Q: What surface does this antibody Fv cover on its target, an FeS cluster biogenesis domain-containing protein from Lactobacillaceae?

Target: MKITITDAAKSKIKNRLNGEYKLLLNFDDGVGNYSDVGSCAIGISFDLLAVKPEDNDPAFDDSLDSDLGPIYIKGYSKSYLDQGLKLDVNYNELVLKGDAGMLDGNVALKDER

Starting Fv: VH: QVQLQESGPGLVAPSQSLSITCTVSGFSLRSYNINWVRQPPGKGLEWLGMIRASGSTAYNSALKSRLSISKDNSKSQVFLKMNSLHTDDTARYYCARQLLSFLLYWGQGTTLTVSS VL: DIVLTQSPASLSASVGETVTITCRASGNISVDLAWYQQKQGKSPQLLVYYVDLLKDGVPSRFSGSGSGTQYSLKINSLQPDDFGSYYCQHGEFDSVTFGGGTKLEIK

In silico complex, binder last:
């Protein structure tokens, strides 16, 4: 599965982050090291996380192909992802889109290194 | 420690086929993209292609008809195959691990000479 | 496809001088521009990524800059260890492109 990252989104990621990292598209559902226990009751929400390249969270067992290399995901979160995935910027926020439209209008970019 | 090591035949006749192996350690091929780059003697770097963590591939459009990249995740090996060799394919061949859109870790390279 | 044109192709300079190498893209590239150093007989090594970010351990006398279609690598106060070849690189989803290289030689 592929995710397109627009020039605007790449610039926002670059401007927020220095050094070495890999990227996680975190379905914020209370599972894994980067989700709060209560998150799974609130509906569909995603974060974009920067983690150390050597970090390993077993919950992130799958990935999306991108021109920034693999974007790691919880494999079961694919059921909430559409075809034609795009990470973009709207009103100075990262947004996640698919072929059917907006998936998340506010994707938080968090440095978890 | 992240390491990549290329190995190949060294010398091959024209029209034959090439197989070069990149053996990796310190990371999983399931988690990273691997790129192949060559450098003819005294010349610049030429990207050949990549195999992604997912197993999908991309190739240099000028060489695509002659190239095949595959991997064995369990053996930590990536394979570059090239058919119908020419003397112009004489080069040092590198594999490199990608981080973001950049090539951070490189092997030492292996030299291929295509000659009668 | 994006083509990267480096200039100059070769450059002679003395230790202590400041040099600038340029990389021109055939179309707009956002932030996916890197610089590599290759010393004689060695593998390329990443120096600069995202146009202007130094890889850990690279001396601060190296700097990258640029936007749109024009990018530069500047080396202040050249040291003996800086002589070698330099390449710019741009990556897209299905392709990676290198500039033609710049050979930096001691005068």
């Amino acid at each position: 599965m592929k995710i397109t990252i627009t020039d605007a989104a790449k610039s926002k990621i670059k401007n927020r982050l220095n050094g070495e990292y890999k990227l996680l598209l975190n379905f914020d559902d209370g599972v894994g090291n980067y989700s709060d226990v209560g998150s799974c009751a609130i509906g569909i929400s995603f974060d974009l996380l920067a983690v150390k390249p050597e970090d390993n969270d077993p919950a992130f067992d799958d990935s999306l192909d991108s021109d920034l290399g693999p974007i790691y995901i919880k494999g079961y979160s694919k059921s909430y992802l559409d075809q034609g995935l795009k990470l973009d910027v709207n009103y100075n926020e990262l947004v996640l889109k698919g072929d059917a439209g907006m998936l998340d209008g506010n994707v938080a970019l968090k440095d978890e290194r | 420690q992240v390491q990549l090591q290329e190995s190949g035949p060294g010398l091959v006749a024209p029209s034959q086929s090439l197989s070069i192996t990149c053996t990796v350690s310190g990371f999983s091929l399931r988690s990273y993209n691997i790129n192949w780059v060559r450098q003819p003697p005294g010349k610049g770097l030429e990207w050949l292609g990549m195999i992604r963590a997912s197993g999908s591939t991309a190739y240099n459009s000028a060489l695509k008809s002659r190239l095949s990249i595959s991997k064995d995740n369990s053996k930590s090996q990536v394979f570059l195959k090239m058919n119908s060799l020419h003397t112009d394919d004489t080069a040092r061949y590198y594999c490199a691990r990608q981080l973001l859109s950049f090539l951070l870790y490189w092997g030492q390279g292996t030299t291929l000479t295509v000659s009668s | 496809d994006i083509v990267l044109t480096q200039s100059p192709a070769s450059l002679s300079a003395s230790v202590g001088e400041t040099v600038t190498i340029t990389c021109r893209a055939s179309g707009n590239i956002s932030v996916d521009l890197a610089w590599y150093q290759q010393k004689q007989g060695k593998s390329p090594q990443l120096l600069v990524y995202y146009v202007d970010l130094l890889k850990d351990g690279v001396p601060s006398r190296f700097s990258g800059s640029g936007s749109g279609t024009q990018y530069s690598l500047k080396i202040n106060s050249l040291q003996p260890d800086d002589f070698g070849s330099y390449y710019c690189q741009h990556g897209e989803f299905d392709s990676v492109t290198f500039g033609g290289g710049t050979k930096l030689e001691i005068k």

A: It covers one face of a helix bearing K10 and K14, a stretch around E20 and Y21, and a run of strand and loop from the acidic D65 and D67 through to P70 and Y72. Numbering is sequential along each chain. Antibody residues carry VH or VL, and those without a chain label are the target's. All structures and binding effects here come from computer modelling, with nothing measured.

Q: What does VL D52Y do, in CDR-L2?

A: It brings a large predicted loss. VL D52 forms a salt bridge with K14 on the helix, and tyrosine has no negative charge to offer that lysine. The mutant cannot be placed reliably on the target, so what the ring would touch is unknown.

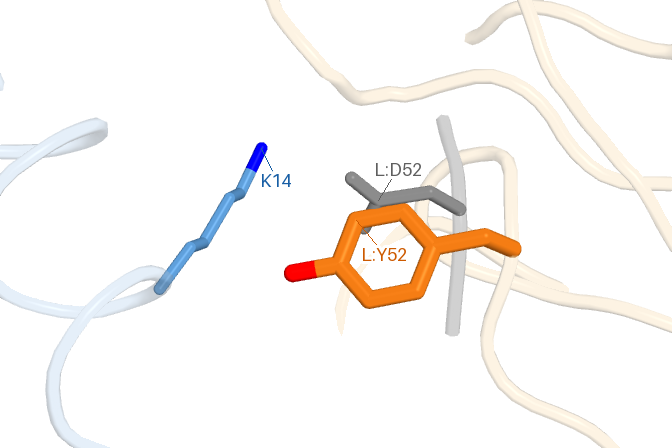
VL D52Y is shown with target K14, with the old side chain in gray, the new one in orange and the target in blue. Dashes in these pictures mark polar contacts in a single prediction; only those that persist from model to model count as bonds in the text.

Q: And VL D52W?

A: Predicted affinity is much lower here too. The salt bridge to K14 is again removed, and no dependable binding arrangement emerges. An aromatic ring can lie against a lysine, but neither ring seems to replace the aspartate.

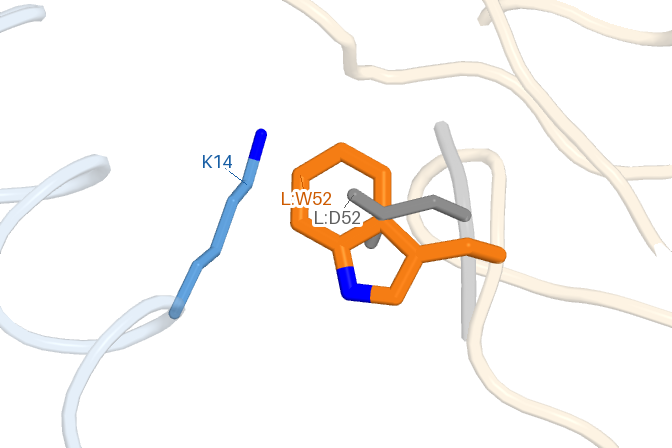
VL D52W is shown with target K14.

Q: What about VH L99I, in CDR-H3?

A: The modelled interaction is essentially unchanged, and the starting design remains the running best. Leucine rests against E20 and P53, whereas isoleucine only grazes Y21. That such a shift matters so little suggests leucine's contacts are modest contributors.

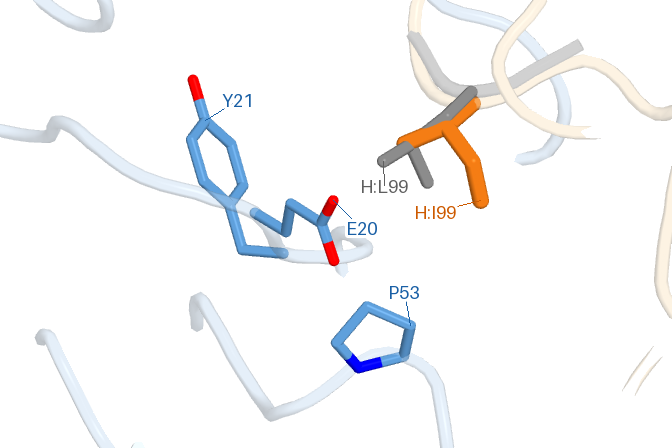
VH L99I is shown with target E20, Y21 and P53.

Q: How does VL D52S fare?

A: It ranks lower, though less severely than the aromatic mutants. Serine hardly reaches K14 and cannot form the salt bridge. Since a small replacement also suffers, the charge probably matters in itself, with bulk adding a further penalty.

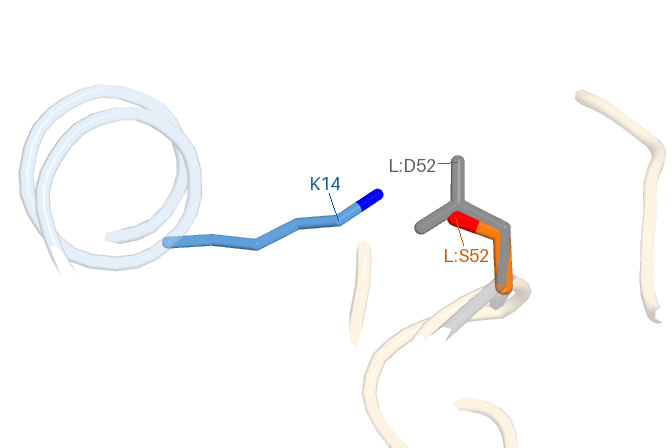
VL D52S is shown with target K14.

Q: What happens with VH S56K, in CDR-H2?

A: The modelled interaction gets much weaker. VH S56 hydrogen-bonds to D65, while the lysine mutant has no trustworthy placement. Lysine might seem a natural partner for aspartate, but its long side chain may not fit where a short hydroxyl already reaches.

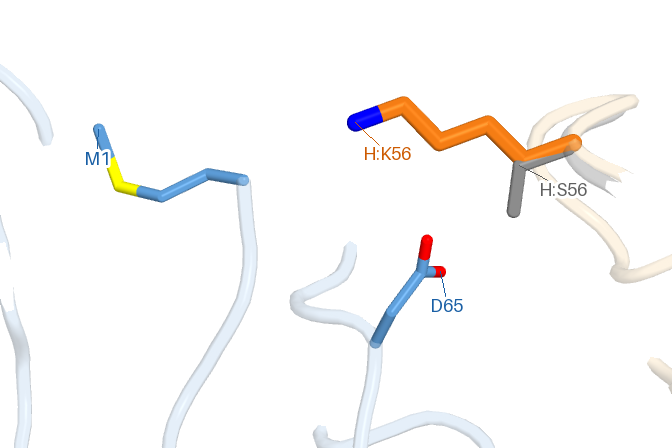
VH S56K is laid onto the earlier design's pose, with target M1 and D65.

Q: And VH S101N, in CDR-H3?

A: That is a predicted loss. Serine only brushes D67 and L68, while asparagine hydrogen-bonds to the D67 backbone and leans on L68. A close approach of like charges between VL D32 and D67 also disappears. These changes look favorable, so the contacts do not explain the result.

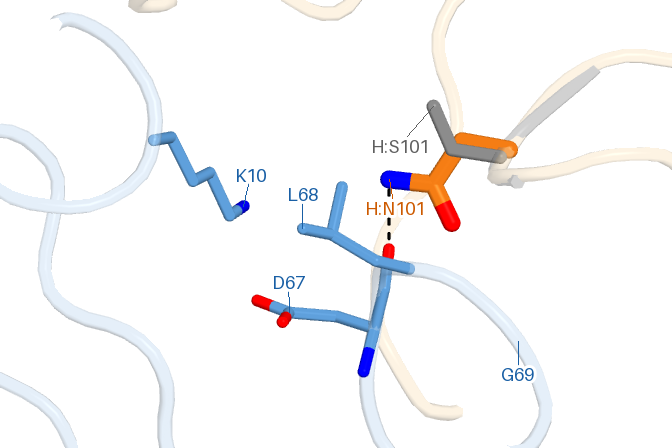
VH S101N is shown with target K10, D67, L68 and G69.

Q: What does VL V31N do, in CDR-L1?

A: It ranks far lower. Valine nestles against K10 and K14, whose long hydrocarbon stems can make a nonpolar surface despite their charged tips. With asparagine, the complex has no well-determined arrangement. A polar amide is probably a poor match for those stems.

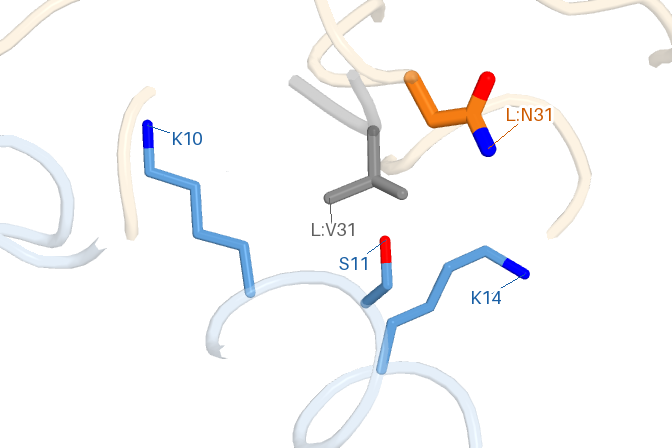
VL V31N is laid onto the earlier design's pose, with target K10, S11 and K14.

Q: What about VH S54Y, in CDR-H2?

A: Predicted affinity falls sharply. Like VH S56, this serine hydrogen-bonds to D65. Tyrosine keeps a hydroxyl but holds it much farther from the backbone, likely too far to preserve that bond. The mutant's position on the target is too uncertain to assign new contacts.

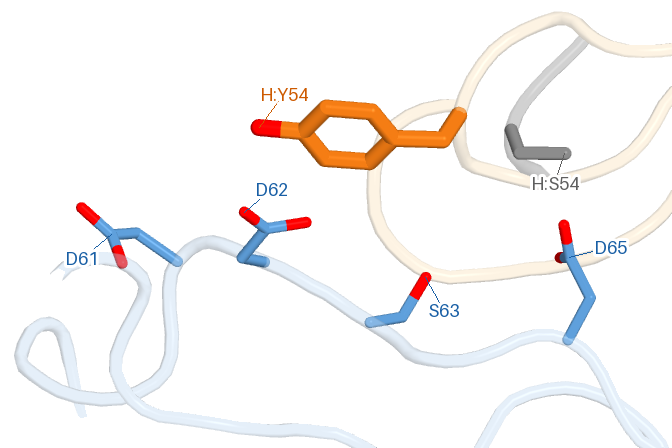
VH S54Y is shown with target D61, D62, S63 and D65.

Q: How does VH L99V compare?

A: It ranks below the running best. The Fv is modelled in a different position, with valine against D82 in place of leucine against E20 and P53. Valine is shorter than both leucine and isoleucine, and may be too small to help hold the original arrangement.

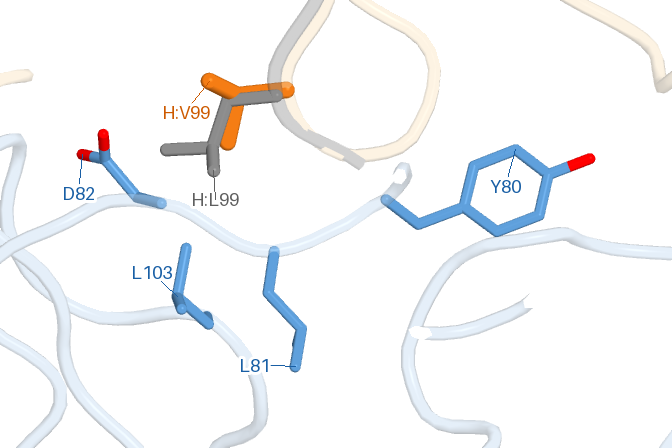
VH L99V is shown with the old binder laid onto the new pose, alongside target Y80, L81, D82 and L103.

Q: And VH N33H, in CDR-H1?

A: The modelled interaction gets weaker. Asparagine makes only glancing contact with G69 and P70. Histidine presses against both, and VL Y50 gains a hydrogen bond to Y21. The added contacts do not account for a loss, though the ring may be awkwardly large here.

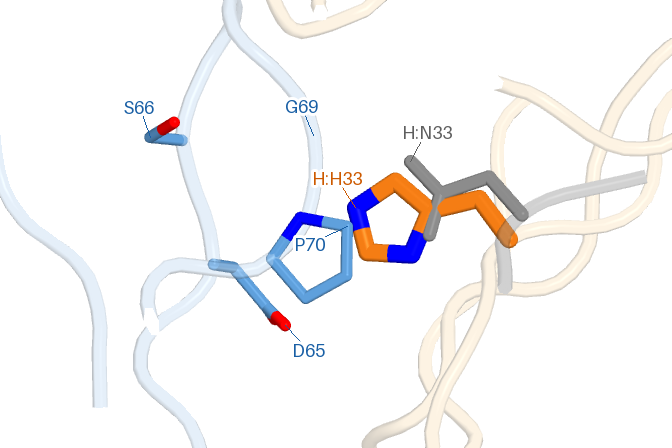
VH N33H is shown with target D65, S66, G69 and P70.

Q: What does VH L104P do, in CDR-H3?

A: It leaves predicted affinity about level and is not carried forward. Leucine just skims E20, and proline makes no consistent contact with the target. There seems to be little to lose here in this design, and the loop apparently tolerates proline's restricted backbone.

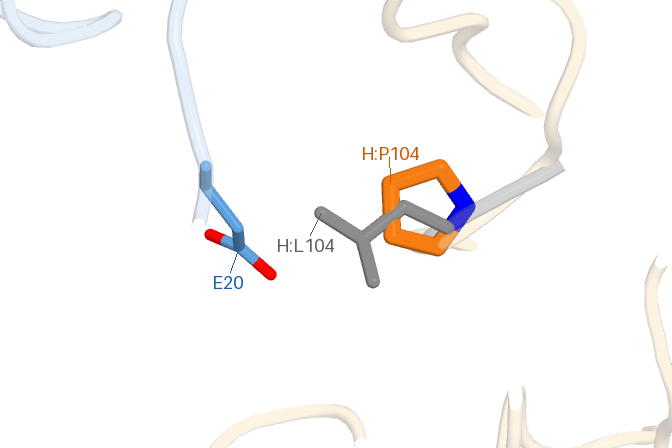
VH L104P is shown with target E20.

Q: What about VH S31I, in CDR-H1?

A: The result is a predicted loss. Both residues hydrogen-bond to Y72 through their backbone, and isoleucine also lays its side chain against that tyrosine. The extra nonpolar contact brings no net benefit, and the contacts do not reveal why.

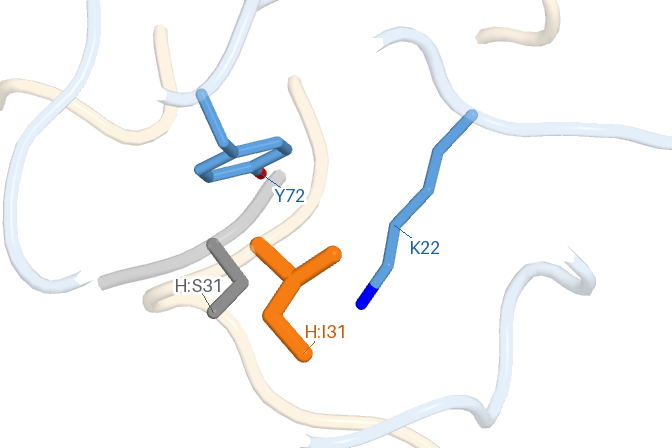
VH S31I is shown with target K22 and Y72.

Q: How does VH N33D fare?

A: It gives a predicted gain and becomes the running best. Aspartate touches G69 and P70 as lightly as asparagine does, so direct contacts offer no explanation. It keeps nearly the same shape, unlike histidine, and its charge may influence the surrounding antibody loops, but that is conjecture.

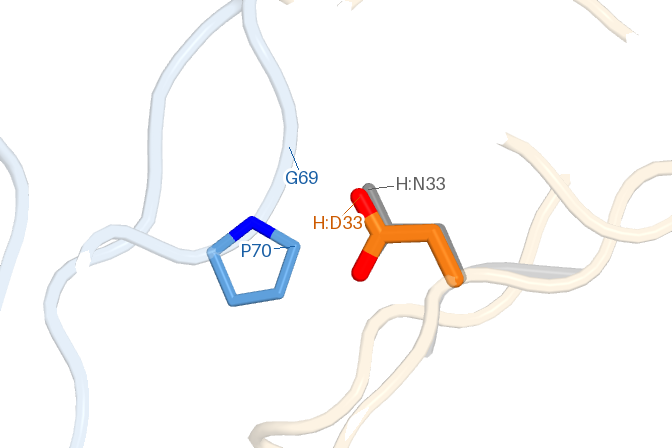
VH N33D is shown with target G69 and P70.

Q: With that edit in place, what does VL Y50F do, in CDR-L2?

A: The modelled interaction gets stronger, and this edit is kept too. Phenylalanine retains tyrosine's backbone hydrogen bond and side-chain contact with K14, and adds contact with L68. VL D32 also settles against K10. Removing the hydroxyl plausibly suits the ring to a nonpolar spot between a lysine stem and a leucine.

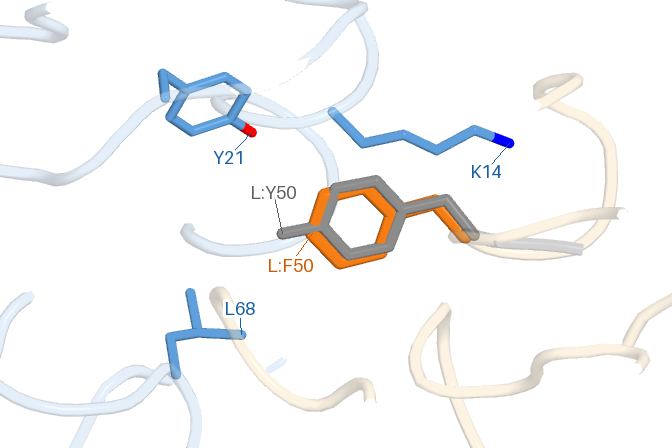
VL Y50F is shown with target K14, Y21 and L68.

Q: And VH S101I, on that background?

A: Predicted affinity is lower. Isoleucine sits against D67, where serine only brushes D67 and L68. Meanwhile VH L99 loses contact with P53, and VH L100 with L23. Since asparagine also loses here, a larger side chain may disturb how CDR-H3 sits.

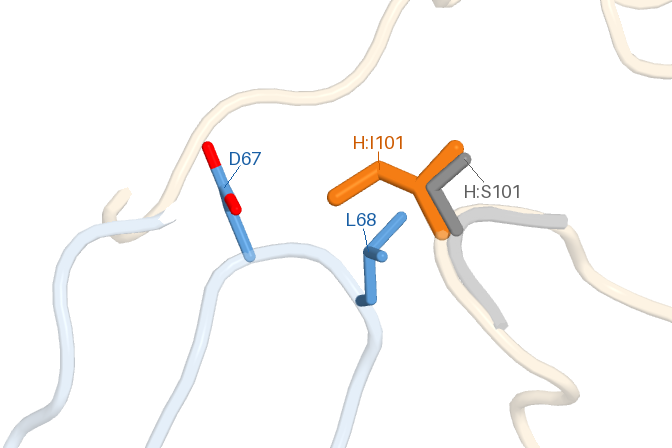
VH S101I is shown with target D67 and L68.

Q: What happens with VH L99W?

A: It ranks higher and joins the running best. Where leucine meets E20 and P53, tryptophan spreads across G19, E20 and Y21 and hydrogen-bonds to the Y21 backbone. VH L100 trades L23 for L68, and VL Y49 gains a hydrogen bond to N18 while no longer resting on G19. A broad ring with an NH donor seems to use this surface in a way that leucine, isoleucine and valine cannot.

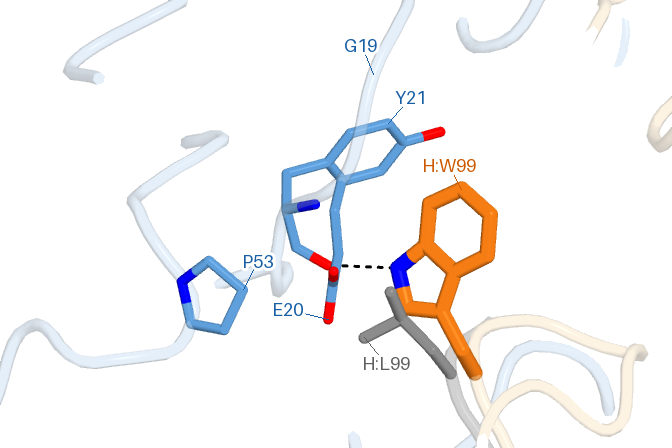
VH L99W is shown with target G19, E20, Y21 and P53.

Q: And VH S31W?

A: There is no clear predicted change, so the running best keeps its serine. Tryptophan preserves the backbone hydrogen bond to Y72 and adds contact with D61, D62 and Y72, while VH R30 gains a hydrogen bond to the D61 backbone. As with isoleucine, covering more surface from this position does not raise predicted affinity.

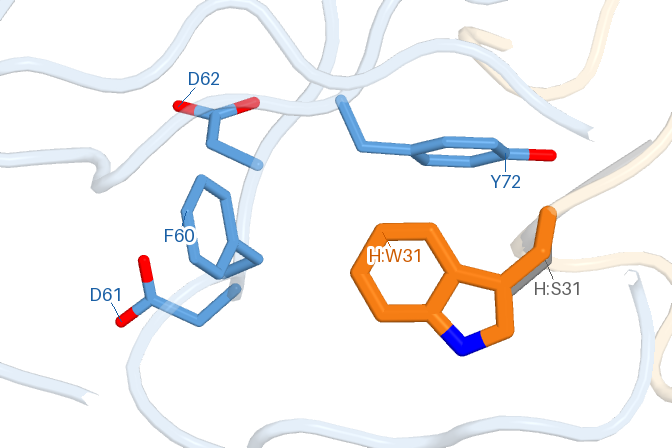
VH S31W is shown with target F60, D61, D62 and Y72.

Q: Which design comes out best overall?

A: The one carrying VH N33D + VH L99W + VL Y50F. Its predicted affinity is much higher than that of the start, and its interface is modelled with confidence.

Final Fv: VH: QVQLQESGPGLVAPSQSLSITCTVSGFSLRSYDINWVRQPPGKGLEWLGMIRASGSTAYNSALKSRLSISKDNSKSQVFLKMNSLHTDDTARYYCARQWLSFLLYWGQGTTLTVSS VL: DIVLTQSPASLSASVGETVTITCRASGNISVDLAWYQQKQGKSPQLLVYFVDLLKDGVPSRFSGSGSGTQYSLKINSLQPDDFGSYYCQHGEFDSVTFGGGTKLEIK

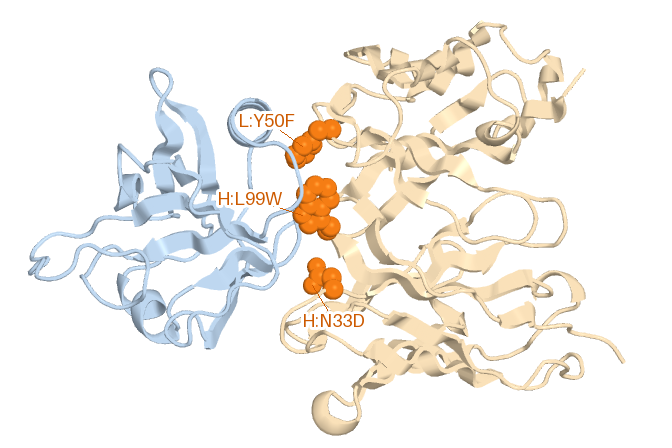
The whole final complex is shown with the target in pale blue, the binder in pale orange and the side chains that differ from the start as orange spheres.

Q: What does this target want from a binder?

A: At the helix, the predictions favor both charge pairing and nonpolar contact with the lysines: aspartate at VL 52 for K14, valine at VL 31 against K10 and K14, and phenylalanine at VL 50 between K14 and L68. VL D32 supplies a salt bridge to K10, though no mutant tests it.

Across G19 to Y21, they favor tryptophan at VH 99, which offers a broad face and a hydrogen bond to the target's backbone. In the final model, VH R97 forms a salt bridge with E20 and VH Y105 hydrogen-bonds to it, while VH L100 lies against Y21 and L68 and pairs backbones with G69. Those positions are also untested.

Around D65 to P70, they favor short side chains: serines at VH 54 and VH 56 to hydrogen-bond with D65, serine at VH 101, and aspartate at VH 33.

They argue against removing the charge at VL 52, putting a polar amide at VL 31, shrinking VH 99 to valine, or enlarging the small residues facing D65 to P70. Bulk at VH 31 brings no predicted gain, and added contacts alone are a poor guide to predicted affinity on this surface.